A binder for this site on a bacterial DUF2188 domain-containing protein has to satisfy two kinds of chemistry at once. Greasy side chains on a helix and a neighbouring strand lie among acids, arginines and exposed backbone groups. Burying the greasy ones is favorable, but each polar group that loses its water needs a new partner.

The target sequence is: MAGRNIHVTPHGNGWNVSREGEPVASSHHDTQEEAIEVATDAARRDRVELLVHGRDGQIRMRNSFGHDPAASKG

The starting binder is an antibody Fv: VH: QVQLVQSGAEVKKPGASVKVSCKASGYTSTYYNLNWVRQAPGQGLEWMGWIFVKFNNPNYAQKVQGRVTMTADTSTSTAYMDLRSLRSDDTAVYYCARDDNPDDIETMYVWGQGTTVTVSS VL: DIVMTQTPLSLSVTPGQPASISCKSSQSLLAQGDITNLYWYLQKPGQPPQLLIYKASNRFSGVPDRFSGSGSGTDFTLKISRVEAEDVGIYYCMQNRQLPPTFGQGTKVEIK

This is the structural model for those sequences.
């Protein structure tokens, strides 16, 4: 059973945490930092990717917790 | 106030490497992209890549892909840009620049003072 | 890559007179949320760039109100209503609508 990737997206004056394909956000936060913290915990538990969007909808950060090759560039 | 202080000027020969540092002060959050931008003498500005500091997660411009490594050390509030296999056309001033993502501006709004790298034989 | 084209490349302005700089992008800079990913920077002699205008028309904190940005889609303008000696430098437009962010060639503004 494959997990669904998690997105941090702008919503109103704050930020939603949601899973791909789900119509209702898992949570809403006043700051992007708070949303990223919650979304990171969820992505780690589900072993999926986290995708963080700017207010313009562009992906600003993408991090894998489950199938990422893990090699960070030094 | 947020400040970015870069390491000093470097003179290198072709084929060598250079590692430029960028130390942040005046702000403790690590949830932002730090950009690297260079400017050759008499030329405009060229983006080299960014790194999401919290996760040490870089994204490089295609032109420098394979020759550059960007890293961040949150314990020292210092980021690094390592450029290898230097050529004479890598002679430039190298800037680090922080965006205010996720705030209202969403662009590079604080810049380091710049680091001059001269590559000559 | 999105190409940013500035005109003119150089301006010589009498103090107190207006100046206008054009920036054209090769693709629309309109993004989600009615955001336009166009920015203006000033690089004074010997200094790093500094942000003037964000998201096409918003003045950054501390920027005098004689600076204004306008435009949409692919055509943008920076205006200085009354040029002062401290406004000397090279002005760059920049887009971050897509990676890589790209800058215009720069417009050098000097006092005659």
């Amino acid at each position: 059973m494959a997990g669904r990737n998690i997105h941090v997206t702008p919503h109103g004056n704050g930020w939603n945490v949601s899973r791909e394909g789900e119509p209702v956000a898992s949570s809403h936060h006043d700051t992007q930092e708070e949303a990223i913290e919650v979304a990171t915990d969820a992505a780690r538990r589900d072993r999926v990717e986290l995708l963080v969007h700017g207010r313009d909808g562009q992906i600003r950060m993408r991090n894998s917790f489950g199938h990422d090759p893990a090699a960070s560039k030094g | 106030q947020v400040q970015l202080v870069q390491s000093g000027a470097e003179v290198k020969k072709p084929g060598a490497s250079v590692k430029v540092s960028c130390k942040a002060s005046g702000y403790t959050s690590t949830y932002y992209n730090l950009n690297w931008v260079r400017q050759a003498p008499g030329q405009g500005l060229e983006w080299m890549g960014w790194i999401f500091v919290k996760f040490n997660n870089p994204n490089y411009a295609q032109k420098v892909q394979g020759r550059v490594t960007m890293t961040a050390d949150t314990s020292t509030s210092t980021a690094y840009m390592d450029l290898r296999s230097l050529r004479s056309d890598d002679t430039a001033v190298y800037y680090c620049a922080r965006d205010d993502n996720p705030d209202d501006i969403e662009t590079m709004y604080v810049w380091g003072q710049g680091t001059t790298v001269t590559v000559s034989s | 890559d999105i190409v940013m084209t500035q005109t003119p490349l150089s301006l010589s302005v009498t103090p107190g007179q207006p100046a206008s700089i054009s920036c054209k992008s090769s693709q629309s800079l309109l993004a989600q949320g009615d955001i336009t990913n166009l920015y203006w920077y000033l690089q004074k002699p010997g200094q790093p760039p500094q942000l003037l205008i964000y998201k096409a028309s918003n003045r950054f904190s501390g920027v005098p109100d004689r600076f204004s940005g306008s435009g949409s889609g692919t055509d943008f303008t920076l205006k200085i209503s009354r040029v002062e000696a401290e406004d000397v430098g090279i002005y760059y437009c920049m887009q971050n609508r897509q990676l890589p962010p790209t800058f215009g060639q720069g417009t050098k503004v000097e006092i005659k």

Binder residues are labelled heavy or light and numbered sequentially along each chain, rather than by an antibody convention. All structures and outcomes here are computed predictions, and real binding may differ. Each step is compared with the running best, initially the starting design.

The first step makes heavy S29H, W50E and F52I with light Q98A, and predicted binding is greatly reduced. Originally, heavy S29 hydrogen-bonds to target E33, heavy W50 lies against target R60, and heavy F52 covers target M61, while light Q98 only grazes the site. Losing both aromatic surfaces may be costly, but the variant has no reliable bound structure to confirm this.

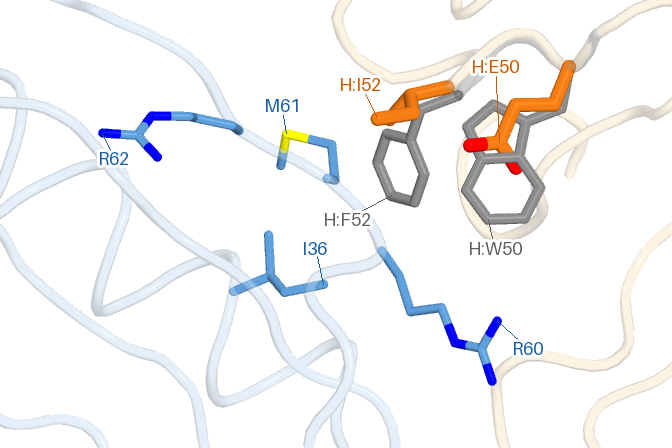
Heavy F52I and W50E are overlaid on the earlier pose near target I36, R60, M61 and R62, with old side chains gray, new ones orange and target residues blue. Here and below, any dashes link polar atoms that lie close in one sampled model; the description keeps to bonds found in a majority of the models.

Light Q32D, N96F and P101A together are expected to hurt considerably. Light Q32 rests against target D56 and G57 and shares a backbone hydrogen bond with D56. Light N96 skims target Q58 and R60, and light P101 has no stable contact. The proline could support the shape of its loop, but the new complex is too uncertain to single out any edit.

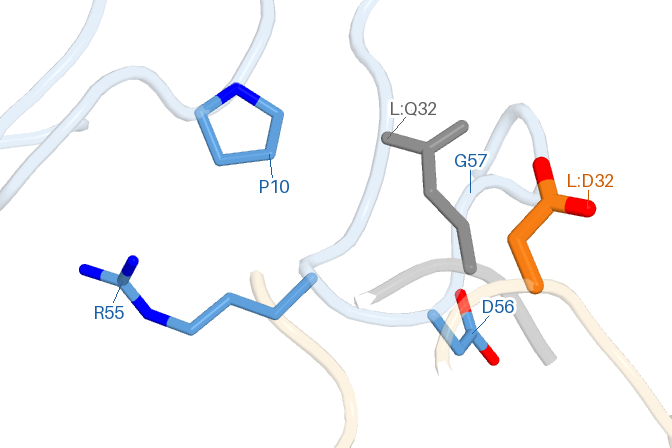
Light Q32D is shown beside target P10, R55, D56 and G57.

With heavy N56G and E106D and light Q32G and R97K, predicted binding falls sharply. Heavy E106 reaches the backbone of target R55, although it sits near the like charge of target D56. A shorter aspartate might miss that hydrogen bond, and glycine at light 32 leaves less surface against the same target loop. The other two positions make little or no contact, and the variant cannot be placed with confidence.

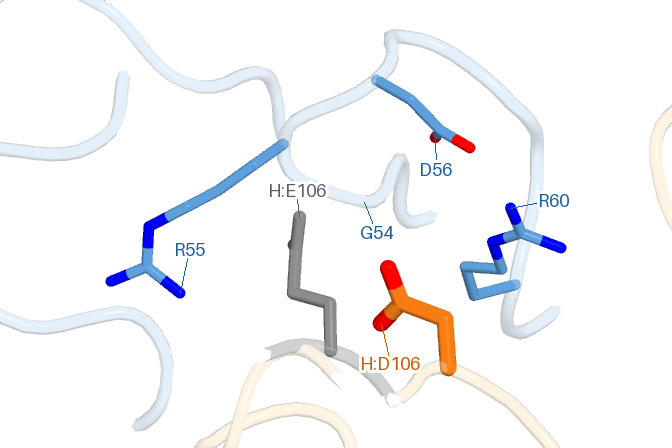
Heavy E106D is shown with target G54, R55, D56 and R60.

The next step combines heavy Y31I and N57L with light I35N and Q98N, and is expected to hurt badly. Heavy Y31 spreads across E33, I36 and E37 of the target helix, heavy N57 bonds to the backbone of target R62, and light I35 leans on target R55 and D56. The new contacts are unresolved, but leucine cannot supply an amide's hydrogen bond, and isoleucine lacks the broad face of tyrosine.

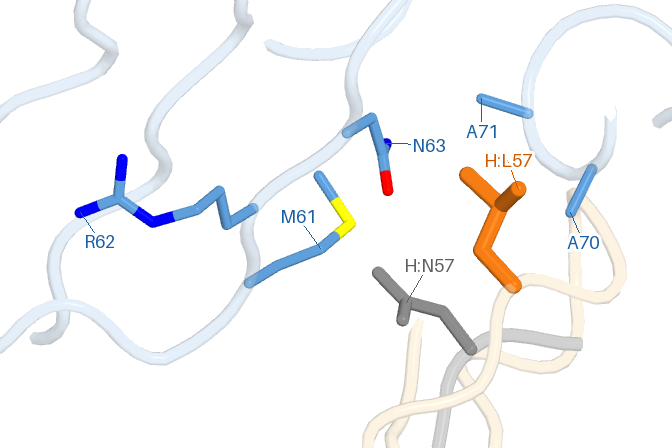
Heavy N57L appears near target M61, R62 and N63.

Heavy W50Y, F52P and E106D with light N37P leave predicted binding much reduced. Proline removes both the heavy 52 ring that covers target M61 and the light 37 amide that bonds to target D56, and it may distort the backbone as well. The residues facing target R60 and R55, heavy 50 and 106, also shrink. No dependable arrangement emerges to separate these effects.

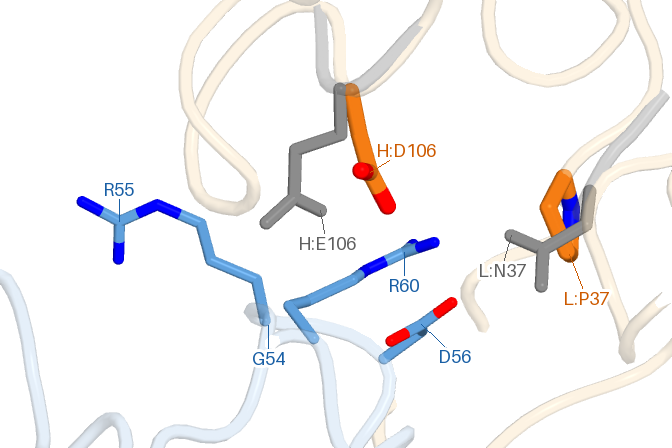
Heavy E106D and light N37P are overlaid on the earlier pose beside target G54, R55, D56 and R60.

For heavy F55Y and N57Q with light I35L and Q98I, predicted binding is reduced. Heavy F55 sits against target I36, T40 and M61, a largely nonpolar patch where an added hydroxyl might lack a partner. Glutamine at heavy 57 keeps the amide but may overshoot the backbone of target R62. Both explanations are tentative, because the variant's position on the target is uncertain.

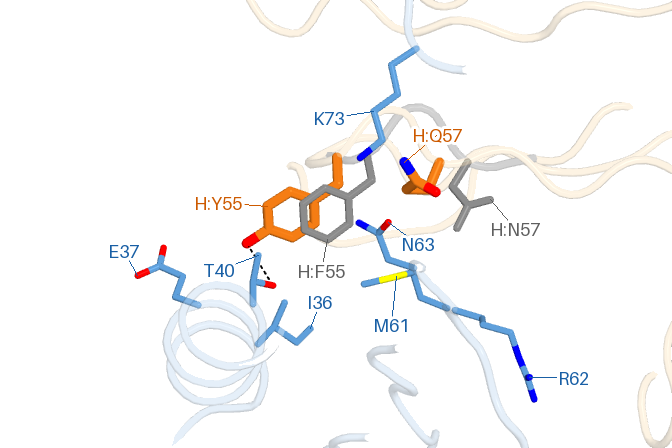
Heavy F55Y and N57Q are shown among target I36, T40, M61, R62 and N63.

Heavy Y109A joins light Q32D and N37T in the next step, and predicted binding is improved. Light D32 keeps the backbone hydrogen bond to target D56, which needs no particular side chain. Light T37 now rests against D56 instead of hydrogen-bonding to it, and heavy 109 has no persistent contact before or after.

The binder also shifts. Heavy D103 gains hydrogen bonds to target W15 and R55, while heavy P102 loses its contacts with those residues and heavy N101 loses its bond to target Q32. This rearrangement of the third heavy loop may explain the gain, though no single edit can be credited. All three enter the running best.

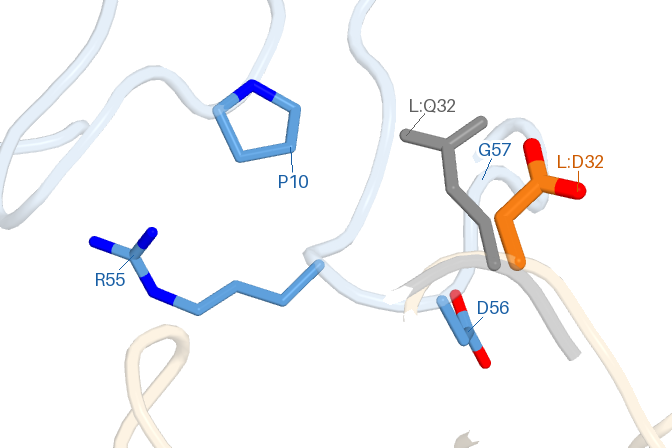
Light Q32D is drawn against target P10, R55, D56 and G57.

Adding heavy T30L and N56G with light R59P and N96F is expected to help greatly. Of these positions, only light 96 meets the target. Its asparagine merely brushes the site, whereas phenylalanine lies against target Q58 and also gains a backbone hydrogen bond with it.

Elsewhere, heavy E106 settles against target R60 and forms a salt bridge, and heavy D104 gains a backbone hydrogen bond to the same arginine, although heavy P102 loses contact with target Q32. Better enclosure of target Q58 and R60 is a plausible cause. Yet light N96F and heavy N56G each appeared in an earlier losing set, so the credit belongs to the combination. All four edits are carried forward.

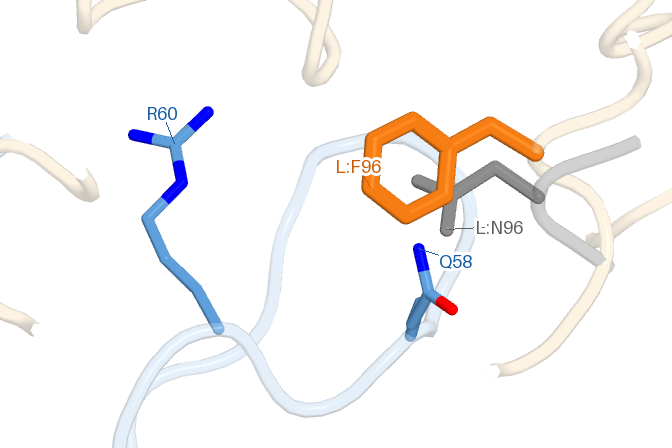
Light N96F is shown with target Q58 and R60.

On this new running best, heavy N33F and D99E with light D32K and F96D reduce predicted binding steeply. Heavy F33 contacts target R60 and M61 but gives up the hydrogen bond to the R60 backbone, and heavy E99 loses the salt bridge that aspartate makes to R60. Light D96 forms its own bridge to that arginine at the expense of target Q58, while light K32 loses the backbone bond to target D56.

The binder moves, and heavy D103 lets go of target W15 and Q32. A new salt bridge apparently cannot repay the loss of so much well-placed polar contact.

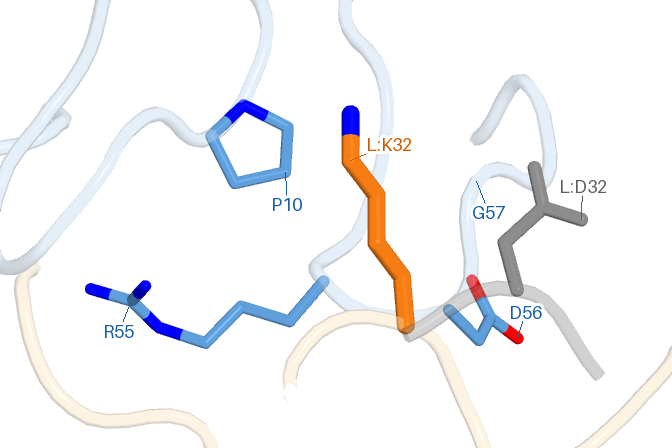
Light D32K appears beside target P10, R55, D56 and G57.

Heavy S29F with light T37R and R97G is expected to hurt severely. Phenylalanine cannot reproduce the bond from heavy S29 to target E33. Arginine at light 37 looks complementary to target D56, but may be too bulky for the space that threonine fills. Light R97 has no lasting contact to lose, and the variant's own contacts cannot be established.

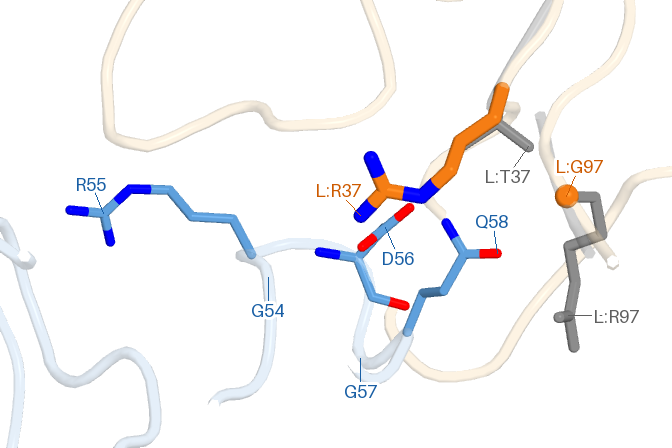
Light T37R and R97G are overlaid on the earlier pose along target G54 to Q58.

Predicted binding is strongly reduced by heavy Y31I, W50Y, I105Y and E106Q. Glutamine removes the charge that pairs heavy 106 with target R60, and isoleucine replaces the heavy 31 ring on the target helix. Tyrosine may also crowd target D56, which heavy I105 touches. Heavy W50 is only marginally engaged in the running best. Without a trustworthy complex, these remain inferences.

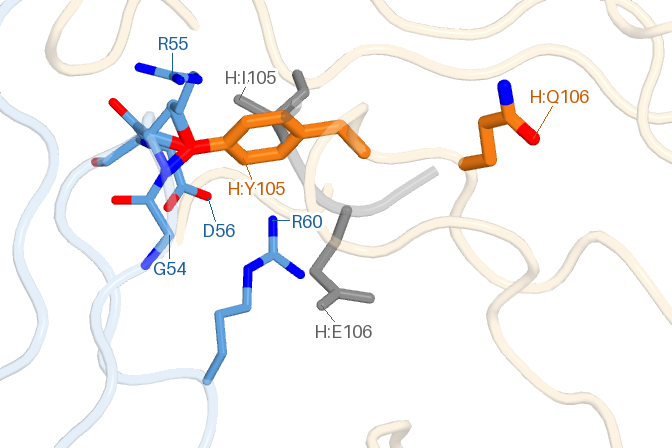
Heavy I105Y and E106Q are shown near target G54, R55, D56 and R60.

The step to heavy N57G, D103S and I105L brings a large drop in predicted binding. Heavy N57 bonds to target N63 and the backbone of target R62, and glycine has no side chain to do either. Heavy D103 links target W15 to the backbone of target Q32, a span that serine may be too short to cover. Where the altered loops would settle is unclear.

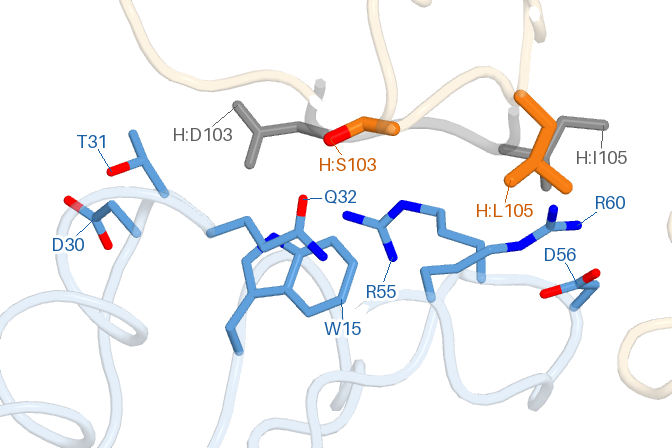
Heavy D103S and I105L are drawn with target W15, T31, Q32, R55 and D56.

Heavy F55L with light G33W and Q98T is expected to hurt substantially. Heavy F55 now lies against target T40, M61 and F65, and leucine keeps its greasiness but loses its flat ring. Tryptophan at light 33 adds bulk where glycine just reaches target R55. Either change could spoil the fit, but the prediction yields no firm binding geometry.

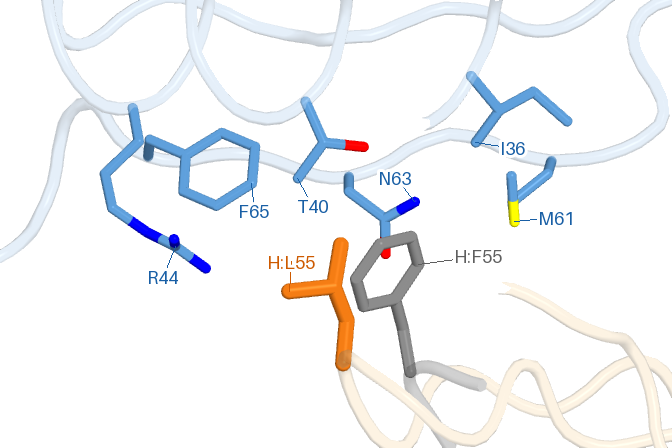
Heavy F55L is shown among target I36, T40, M61 and F65.

With heavy N57S and light I35V and L99I, predicted binding is again greatly reduced. Serine may fall short of target R62 and N63, and valine offers less surface to target R55 and D56. Light L99 has only a glancing contact with target Q58. The new contacts are unknown, but keeping each residue's chemical class is evidently not enough in this combination.

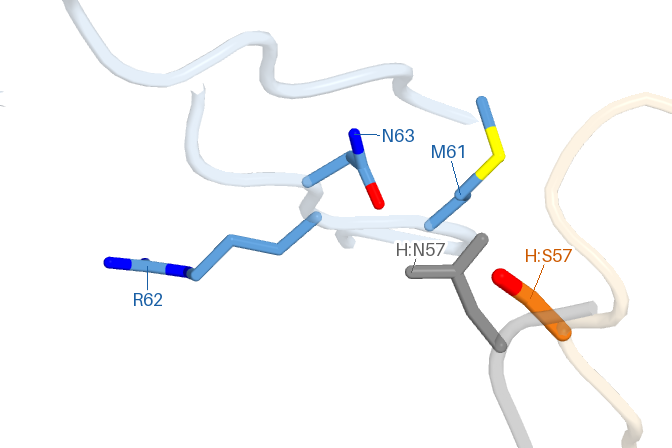
Heavy N57S appears alongside target M61, R62 and N63.

Heavy N33D with light D32K, F96Q and R97K is expected to hurt markedly. An acid near target R60 seems attractive, but heavy N33 bonds to its backbone, and aspartate lacks the amide's ability to donate a hydrogen bond. The light edits also remove the ring against target Q58 and put a positive charge near target R55. No credible complex shows which matters most.

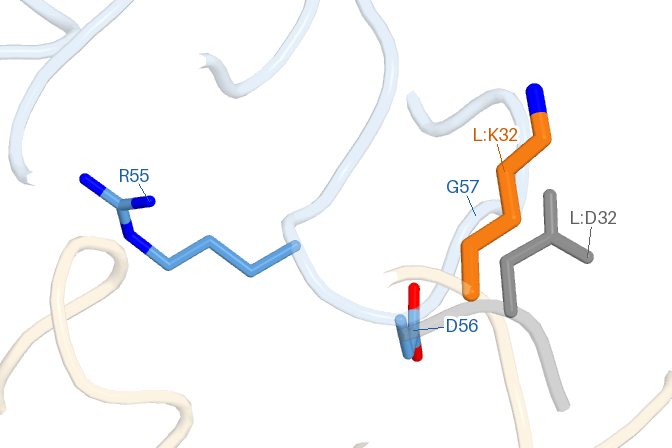
Light D32K is drawn with target R55, D56 and G57.

Heavy Y31K, P102Y and D103Y with light F96N reduce predicted binding by a wide margin. Adjacent tyrosines probably disrupt the loop in which heavy P102 bonds to target R60 and heavy D103 to target W15 and Q32. The rings facing the target helix and target Q58 disappear too, and the variant's placement is left in doubt.

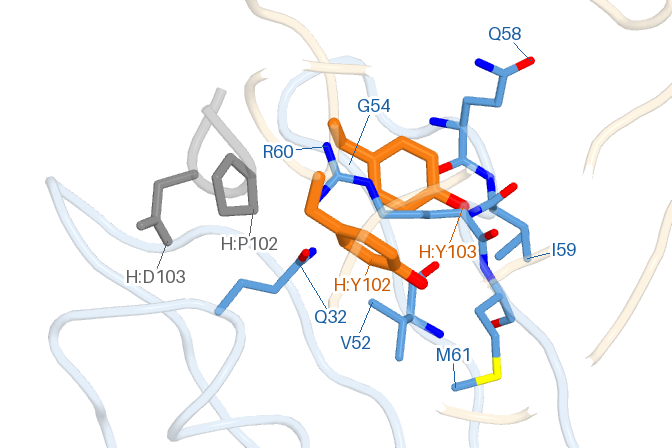
Heavy D103Y and P102Y are overlaid on the earlier pose near target Q32, Q58, I59, R60 and M61.

The overall best design comes from the eighth step and carries heavy T30L, N56G and Y109A with light Q32D, N37T, R59P and N96F. Its predicted binding is greatly improved over the start, and its interface is modelled with confidence.

Its sequence is: VH: QVQLVQSGAEVKKPGASVKVSCKASGYTSLYYNLNWVRQAPGQGLEWMGWIFVKFGNPNYAQKVQGRVTMTADTSTSTAYMDLRSLRSDDTAVYYCARDDNPDDIETMAVWGQGTTVTVSS VL: DIVMTQTPLSLSVTPGQPASISCKSSQSLLADGDITTLYWYLQKPGQPPQLLIYKASNPFSGVPDRFSGSGSGTDFTLKISRVEAEDVGIYYCMQFRQLPPTFGQGTKVEIK

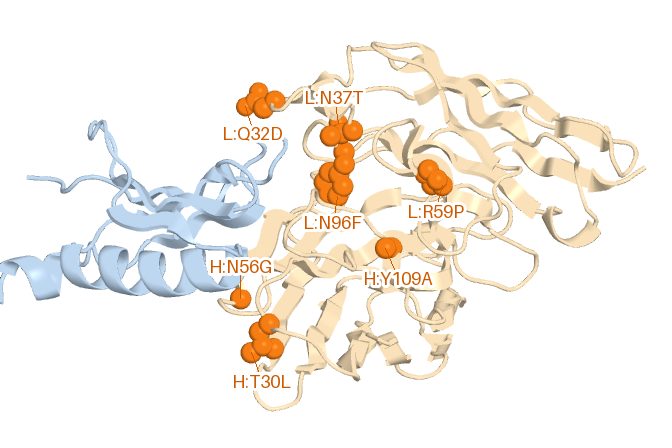
The whole final complex is shown with the target pale blue, the binder pale orange and side chains that differ from the start as orange spheres.

The predictions favor aromatic rings on the greasy parts of this target, with heavy Y31 along the helix, heavy F52 on target M61, and heavy F55 against target T40, M61 and F65. Short polar side chains flank them: heavy S29 for target E33, and heavy N33 and N57 for the strand backbone. Acids at heavy 99 and 106 pair with target R60, while heavy D103 holds target W15 and Q32. Light D32, I35 and T37 join heavy I105 around target D56, fitting it through shape and backbone bonding, and light F96 covers target Q58.

The predictions disfavor sets of edits that strip those rings, change the reach of the polar side chains, or bring bulk or positive charge against the target's D56 loop. Because every step changes several residues, these preferences are better supported as a pattern than as rules for any one position.